# Side-chain swaps in a nanobody against a Cupriavidus RelE/ParE family toxin

The target is a RelE/ParE family toxin from a type II toxin-antitoxin system of Cupriavidus. The site combines a helical patch with a short strand and neighboring loops.

Target sequence: MALRLKLRPAARGDADAAQDWYDDAAPGLGEAFTDELLSVLAFLAEHPSVGSRRYAHLLPDESLRVWSLDRFPFLVFYRVSGAVLDVVRILHERRDIVASLIAH

Starting nanobody sequence: QLQLVESGGGLVQAGGSLRLSCTASGSTSSMGWFRQGPGKEREFVALISWGRGITYYADSVKGRFTISRDNAKNTLYLQMNSLKSEDTAVYYCAARGAGPGASAAFHWGKGTRVTVSS

The predicted pose of the binder on its target:
Amino acid sequence: MALRLKLRPAARGDADAAQDWYDDAAPGLGEAFTDELLSVLAFLAEHPSVGSRRYAHLLPDESLRVWSLDRFPFLVFYRVSGAVLDVVRILHERRDIVASLIAH
Amino acid sequence: QLQLVESGGGLVQAGGSLRLSCTASGSTSSMGWFRQGPGKEREFVALISWGRGITYYADSVKGRFTISRDNAKNTLYLQMNSLKSEDTAVYYCAARGAGPGASAAFHWGKGTRVTVSS
Repeated sequence: MALRLKLRPAARGDADAAQDWYDDAAPGLGEAFTDELLSVLAFLAEHPSVGSRRYAHLLPDESLRVWSLDRFPFLVFYRVSGAVLDVVRILHERRDIVASLIAH
Repeated sequence: QLQLVESGGGLVQAGGSLRLSCTASGSTSSMGWFRQGPGKEREFVALISWGRGITYYADSVKGRFTISRDNAKNTLYLQMNSLKSEDTAVYYCAARGAGPGASAAFHWGKGTRVTVSS
């Protein structure tokens, strides 16, 4: 049974900003980004245990997992909370990950 | 229709090694391995993405198992080293289809049995 998807406001903002940036960069590129992101989120909702625990220490309960998009250099940060896939952030892999996650 | 055929399972002593293979009949995106031990639920083992080749491992196998793929042969591998009795399971190849409208769901192989004797 797939977990219920929850995008935190910050994660939704991350996704929107990335899509806008790729729309500016080339025709169709923002749609391609969003298509891969949605496919990944559906996949993670069905298989939440696949994500790397590399950044787990950044939350007190060590629940944080990360998954990298394949075509685009973005990371999906999420945790499992009951029956919910809780998407915390969607960040470019070159960003200061710790600073971005601590800020909210 | 995507089909997956596993091979390489068998009986091995603890501390030994095995290499599993899985050949796909069509285009895939991510591919991976799951396993189901006696009386247990199917659990994630390892996965590799198609494009950038990003690998993911369950904590229980990290450092002992290595996933890889040969895109030219459309074949996925799992090198299993330092095998333990807890690794005894049926190992299933899993793959997501590629292309527009591809489902998030995995297609599954029939599995290959691995038995680790102490």

Numbering is sequential along each chain and follows no antibody scheme. On the target, A42, F43 and E46 form the helical patch, with H47 just beyond it. W67 and S68 lie on the strand, which leads into a loop running from L69 to P73. All structures are modeled, and every binding outcome is a prediction drawn from them, with nothing measured.

## 1. Positions 96 and 106

The first step swaps R to K at position 96 and F to W at position 106. Binder R96 hydrogen-bonds to target S39 and rests on F43, while binder F106 lies against target F43 and H47. Predicted affinity is far lower than for the starting design, which remains the running best. The variant cannot be placed reliably, and the effects of the swaps cannot be separated.

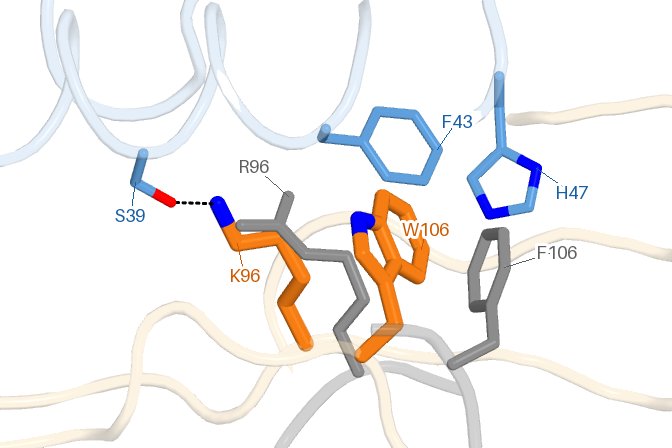
R to K at position 96 and F to W at position 106 near target S39, F43 and H47, with old side chains gray, new ones orange and target residues blue. These views use one predicted model apiece and draw its polar contacts as dashes; some don't hold up in repeat predictions, and the text doesn't count them.

## 2. Position 56

Swapping Y to V at position 56 replaces a residue that contacts target W67 and hydrogen-bonds to the S68 backbone. Computed binding is much weaker. No dependable pose emerges, plausibly because valine offers neither the ring nor the hydroxyl.

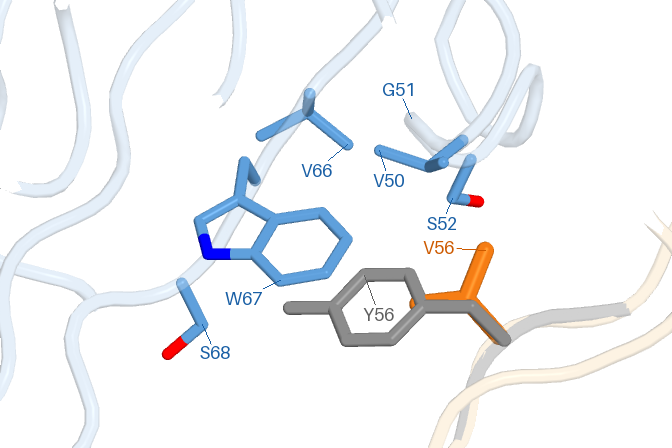
Y to V at position 56, overlaid on the earlier pose, near target W67 and S68.

## 3. Positions 52 and 106

This step pairs R to G at position 52 with F to Y at position 106, beside target F43 and H47. Binder R52 hydrogen-bonds to target S68, L69, D70 and F72 and forms a salt bridge with E93. Following these swaps, modeled binding is severely impaired. The binder has no clear placement. Loss of the arginine network is a likely cause, although the tyrosine may contribute.

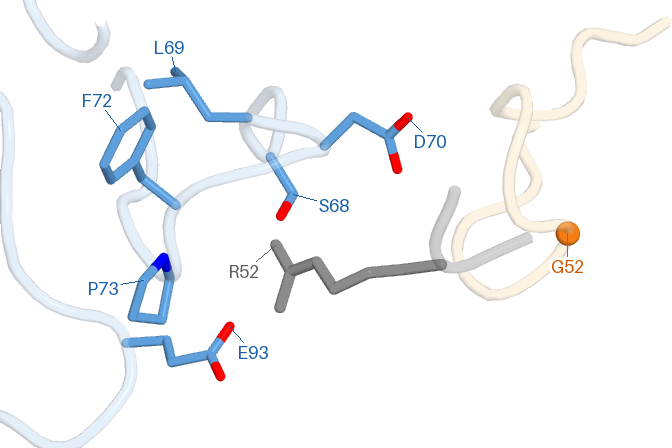
R to G at position 52, overlaid on the earlier pose, near target S68, D70 and E93.

## 4. Position 54

The swap is I to E at position 54, where the isoleucine only grazes target S68 and L69. The prediction is that binding is sharply down. The complex has no reliable geometry. Such light contacts do not explain the loss, though a carboxylate may be unwelcome near the acidic target D70.

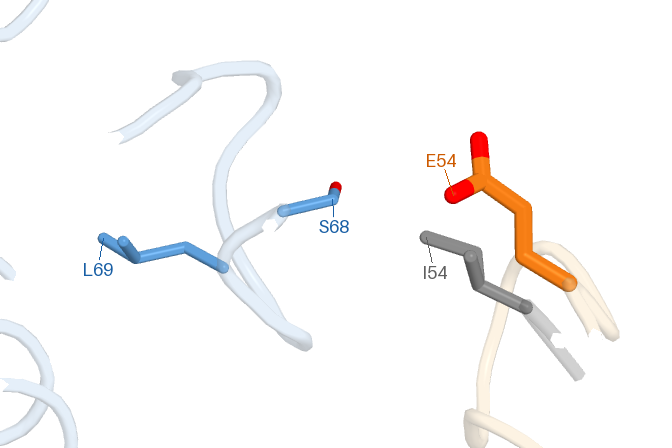
I to E at position 54 beside target S68 and L69.

## 5. Position 96

R to F at position 96 replaces the arginine that meets target S39 and F43. Modeling places the variant far below the running best. Its contacts are uncertain, but a rigid ring that cannot hydrogen-bond to target S39 may fit poorly here.

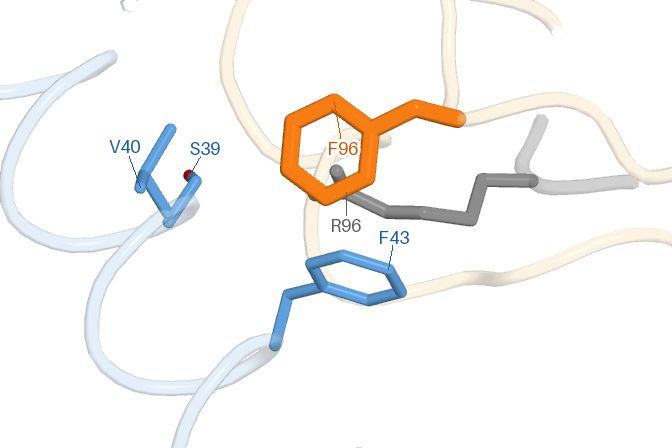
R to F at position 96 near target S39, V40 and F43.

## 6. Position 106

F to S at position 106 puts a small polar residue where a ring meets target F43 and H47. Expected affinity is far lower than that of the running best, still the starting design. No trustworthy pose is found, suggesting that the ring helps anchor the binder on the helical patch.

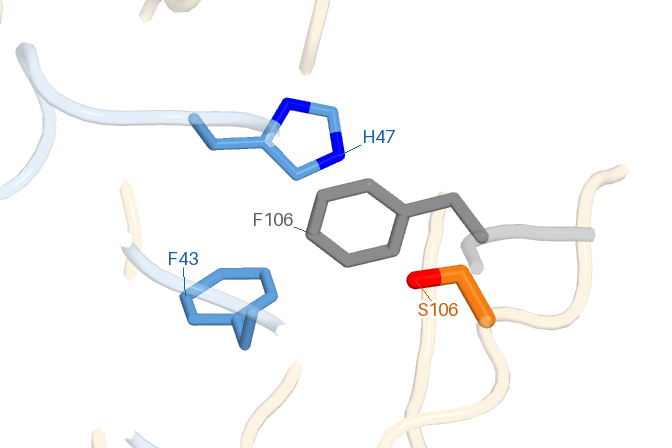
F to S at position 106 beside target F43 and H47.

## 7. Position 51

G to I at position 51 adds a side chain to a residue whose backbone hydrogen-bonds to target D70. Computed binding is tighter, and the swap is carried forward. Binder I51 keeps that bond and lies against target D70 and R71, while binder W50 gains a backbone hydrogen bond to target D70. Added contact surface and a less flexible backbone may both help.

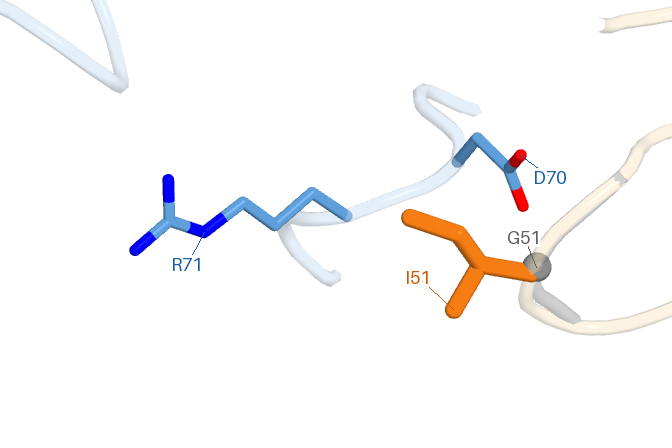
G to I at position 51 beside target D70 and R71.

## 8. Position 50

Next is W to K at position 50, whose backbone bonds to target D70. Following the swap, the complex shows improved predicted binding, and the variant becomes the running best. Binder K50 makes the same bond, so the contacts do not explain the gain. A positive charge near the aspartate is one possible reason.

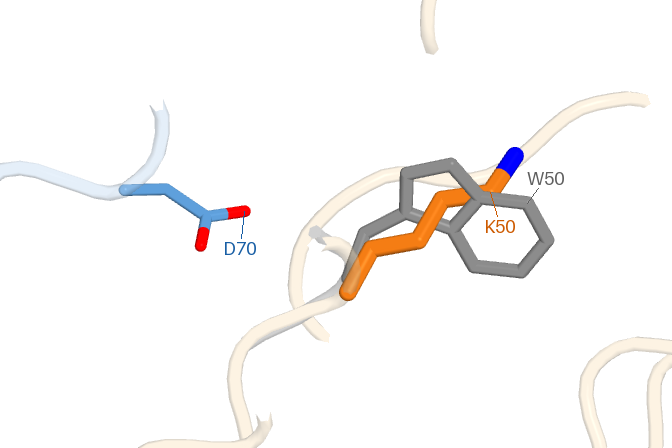
W to K at position 50 beside target D70.

## 9. Position 49

S to R at position 49 enlarges a residue that touches and hydrogen-bonds to target D70. Predicted binding is steeply down. The binder finds no convincing placement. Despite its complementary charge, arginine is probably too large for the space that serine occupies.

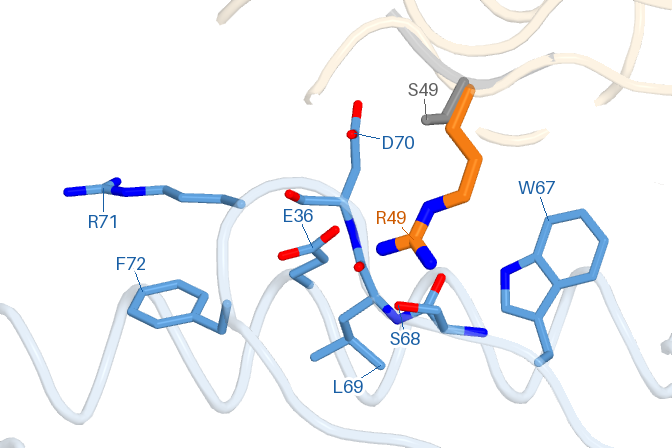
S to R at position 49, overlaid on the earlier pose, near target W67, S68 and D70.

## 10. Positions 52 and 104

This step combines R to N at position 52 with A to P at position 104. Binder R52 engages target S68, L69, D70 and E93, and binder A104 sits against target A42 and F43. The modeled interface is likely much worse than that of the running best. Its geometry is unresolved. Asparagine lacks arginine's reach and charge, a plausible cause that this pairing does not isolate.

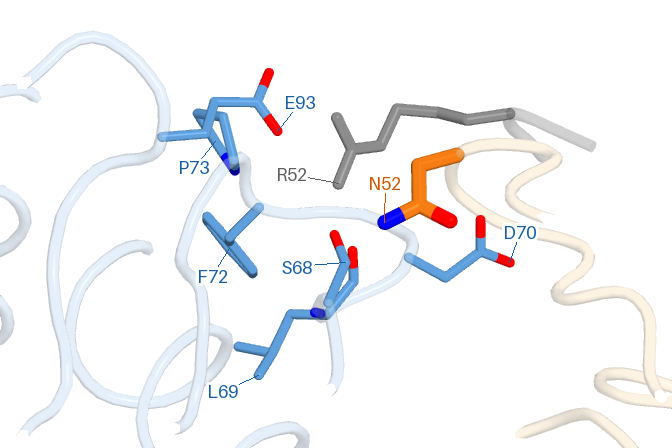
R to N at position 52, overlaid on the earlier pose, near target S68, D70 and E93.

## 11. Position 56

Y to F at position 56 removes the hydroxyl from a residue that contacts target S52 and W67 and bonds to the S68 backbone. The calculation places the variant below the running best. Binder F56 rests on target W67 and S68, without the hydrogen bond or the S52 contact. The loss is milder than with valine, suggesting that ring and hydroxyl both contribute.

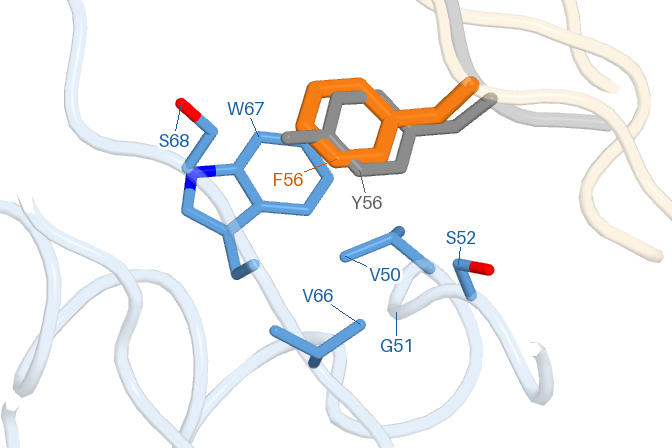
Y to F at position 56 near target S52, W67 and S68.

## 12. Position 104

A to T at position 104 introduces a branched, polar side chain where alanine meets target A42 and F43. Predicted affinity is lower than that of the running best. Threonine retains both contacts and adds target S39, so lost contacts are not the explanation. Its shape or hydroxyl may sit awkwardly against the helix.

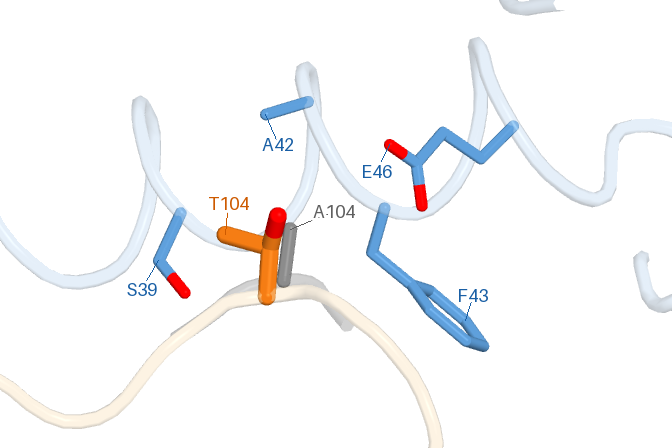
A to T at position 104 near target S39, A42 and F43.

## 13. Position 96

R to F at position 96 returns, now in a binder carrying K50 and I51, where the arginine still meets target S39 and F43. Computed binding is weaker, by less than in step 5. The ring touches target F43 without bonding to S39. Binder F34 and W108 reach target H47, but binder A104 leaves the helix and binder D59 loses its salt bridge to target R53. The ring appears to shift the whole binder.

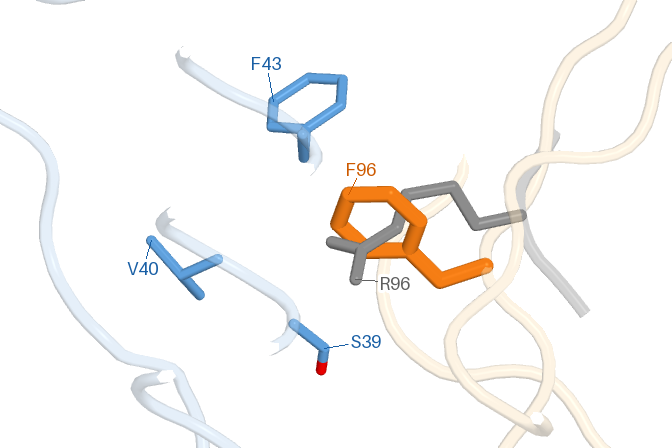
R to F at position 96 beside target S39, V40 and F43.

## 14. Position 52

R to Y at position 52 changes only the arginine that links target S68, L69, D70 and E93. After the swap, modeled binding is greatly impaired. No credible pose remains. As with glycine and asparagine, the likely problem is the absence of a long, charged hydrogen-bond donor.

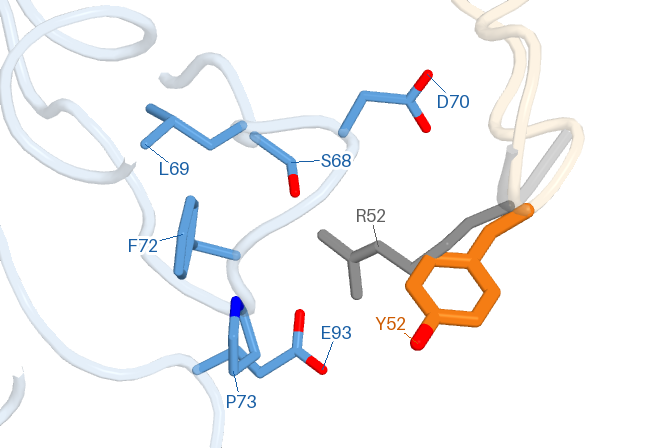
R to Y at position 52, overlaid on the earlier pose, near target S68, D70 and E93.

## 15. Position 106

F to P at position 106 replaces the aromatic ring on target F43 and H47. Binding is predicted to be far down. Proline only brushes target E46 and H47 and, like serine, is probably too short to cover this surface.

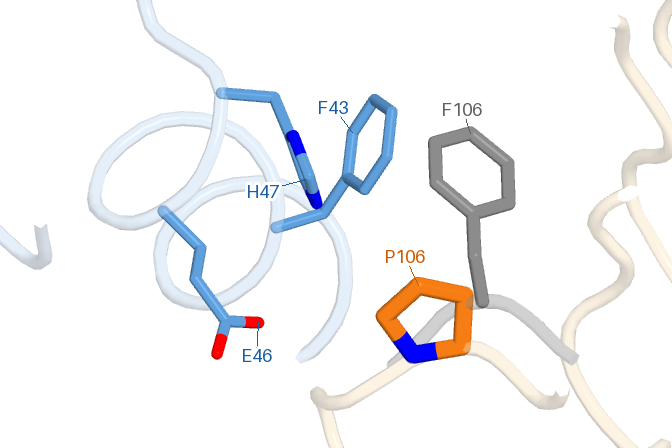
F to P at position 106 near target F43, E46 and H47.

## 16. Positions 96 and 104

The swaps are R to T at position 96 and A to P at position 104. The arginine contacts target S39 and F43, and the alanine target A42 and F43. The computed interface is likely better than that of the running best, and both swaps are kept. Binder T96 stays on target F43 without the S39 bond, which is evidently dispensable here. Binder P104 retains alanine's contacts and adds a backbone hydrogen bond to target H47. Proline may hold the loop in a suitable shape, but neither swap can be credited alone.

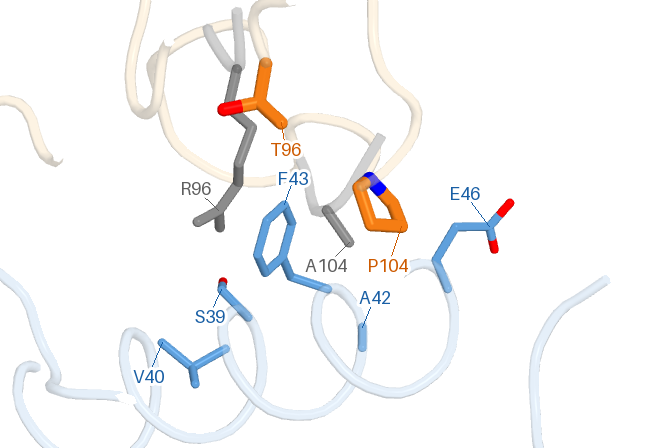
R to T at position 96 and A to P at position 104 near target S39, A42 and F43.

## 17. Position 105

A to S at position 105 adds a hydroxyl to a residue in marginal contact with target H47. Modeling places the variant about level with the running best, and the swap is not kept. Serine hydrogen-bonds to target E46, a gain perhaps offset by the cost of displacing water.

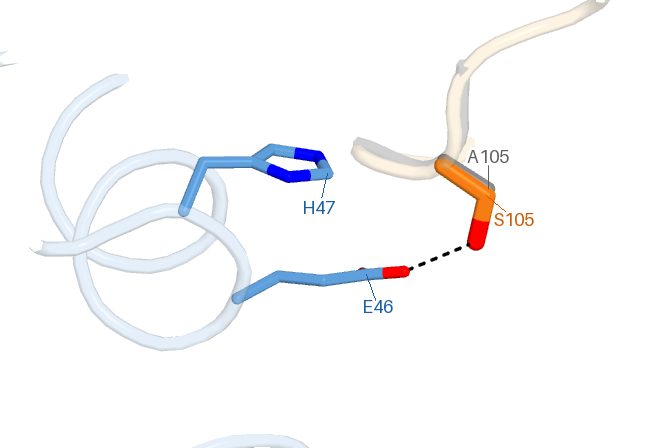
A to S at position 105 beside target E46 and H47.

## 18. Positions 54 and 96

This step swaps I to L at position 54 and T to I at position 96, where the old residues touch target S68 and F43, respectively. Predicted affinity is far lower than that of the running best. Leucine only skims target S68 and L69, while the new isoleucine stays on target F43. Binder F34 and W108 gain target H47, and binder L47 trades target V50 for F43. Binder Y56 loses target S52, and binder P104 loses target A42. Either swap could be moving the binder into a poorer fit.

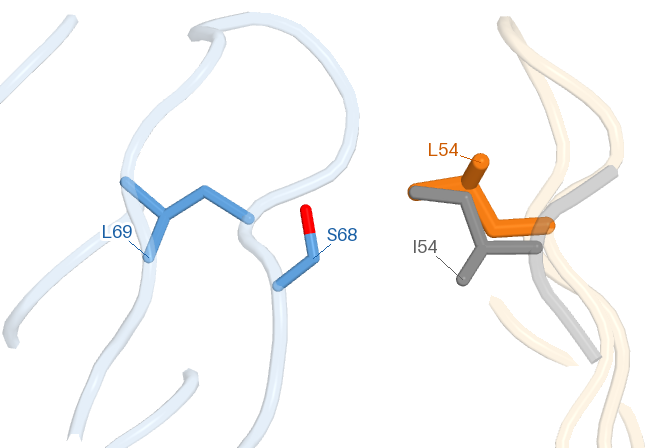
I to L at position 54 beside target S68 and L69.

## 19. Positions 50 and 106

K to V at position 50 accompanies F to Y at position 106. The lysine's backbone bonds to target D70, and the phenylalanine covers target F43 and H47. Computed binding is much weaker. No reliable arrangement emerges. The lost charge or the added hydroxyl could be responsible, as neither is tested alone.

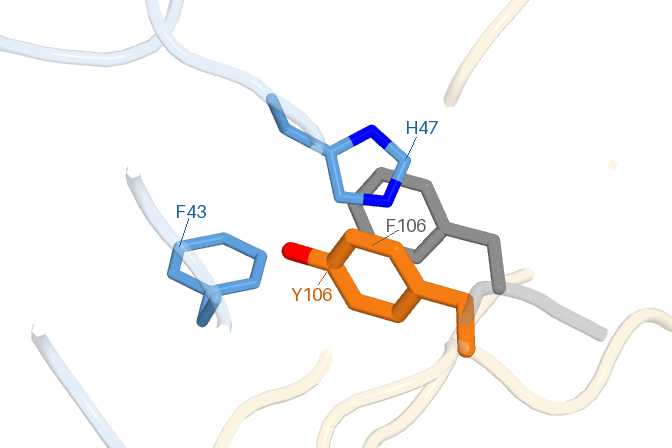
F to Y at position 106 beside target F43 and H47.

## The best design and what the target favors

The best design comes from step 16 and is predicted to bind far better than the start. It carries W to K at position 50, G to I at position 51, R to T at position 96 and A to P at position 104.

Final sequence: QLQLVESGGGLVQAGGSLRLSCTASGSTSSMGWFRQGPGKEREFVALISKIRGITYYADSVKGRFTISRDNAKNTLYLQMNSLKSEDTAVYYCAATGAGPGASPAFHWGKGTRVTVSS

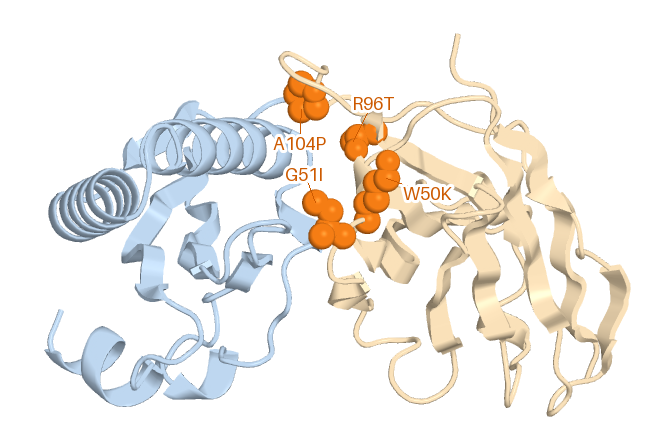
The whole final complex, with the target pale blue, the binder pale orange and side chains that differ from the start as orange spheres.

Around target D70, the predictions favor a close hydrogen-bond network from binder positions 49 to 52: a small serine, then lysine, isoleucine and an arginine that also reaches target E93. Along the strand, they favor binder I54 against target S68 and binder Y56, with its ring on target W67 and a hydrogen bond to the S68 backbone. Binder F44 and L47 cover target V50, and binder D59 pairs with target R53, although these positions are never varied.

On the helical patch, the predictions favor binder F106 over target F43 and H47, supported by the compact pair of binder T96 and P104. They argue against replacing binder R52 or Y56, and against a large residue at position 49, an acid at 54, phenylalanine at 96, threonine at 104 or a small residue at 106. An extra contact or hydrogen bond alone does not ensure better predicted binding.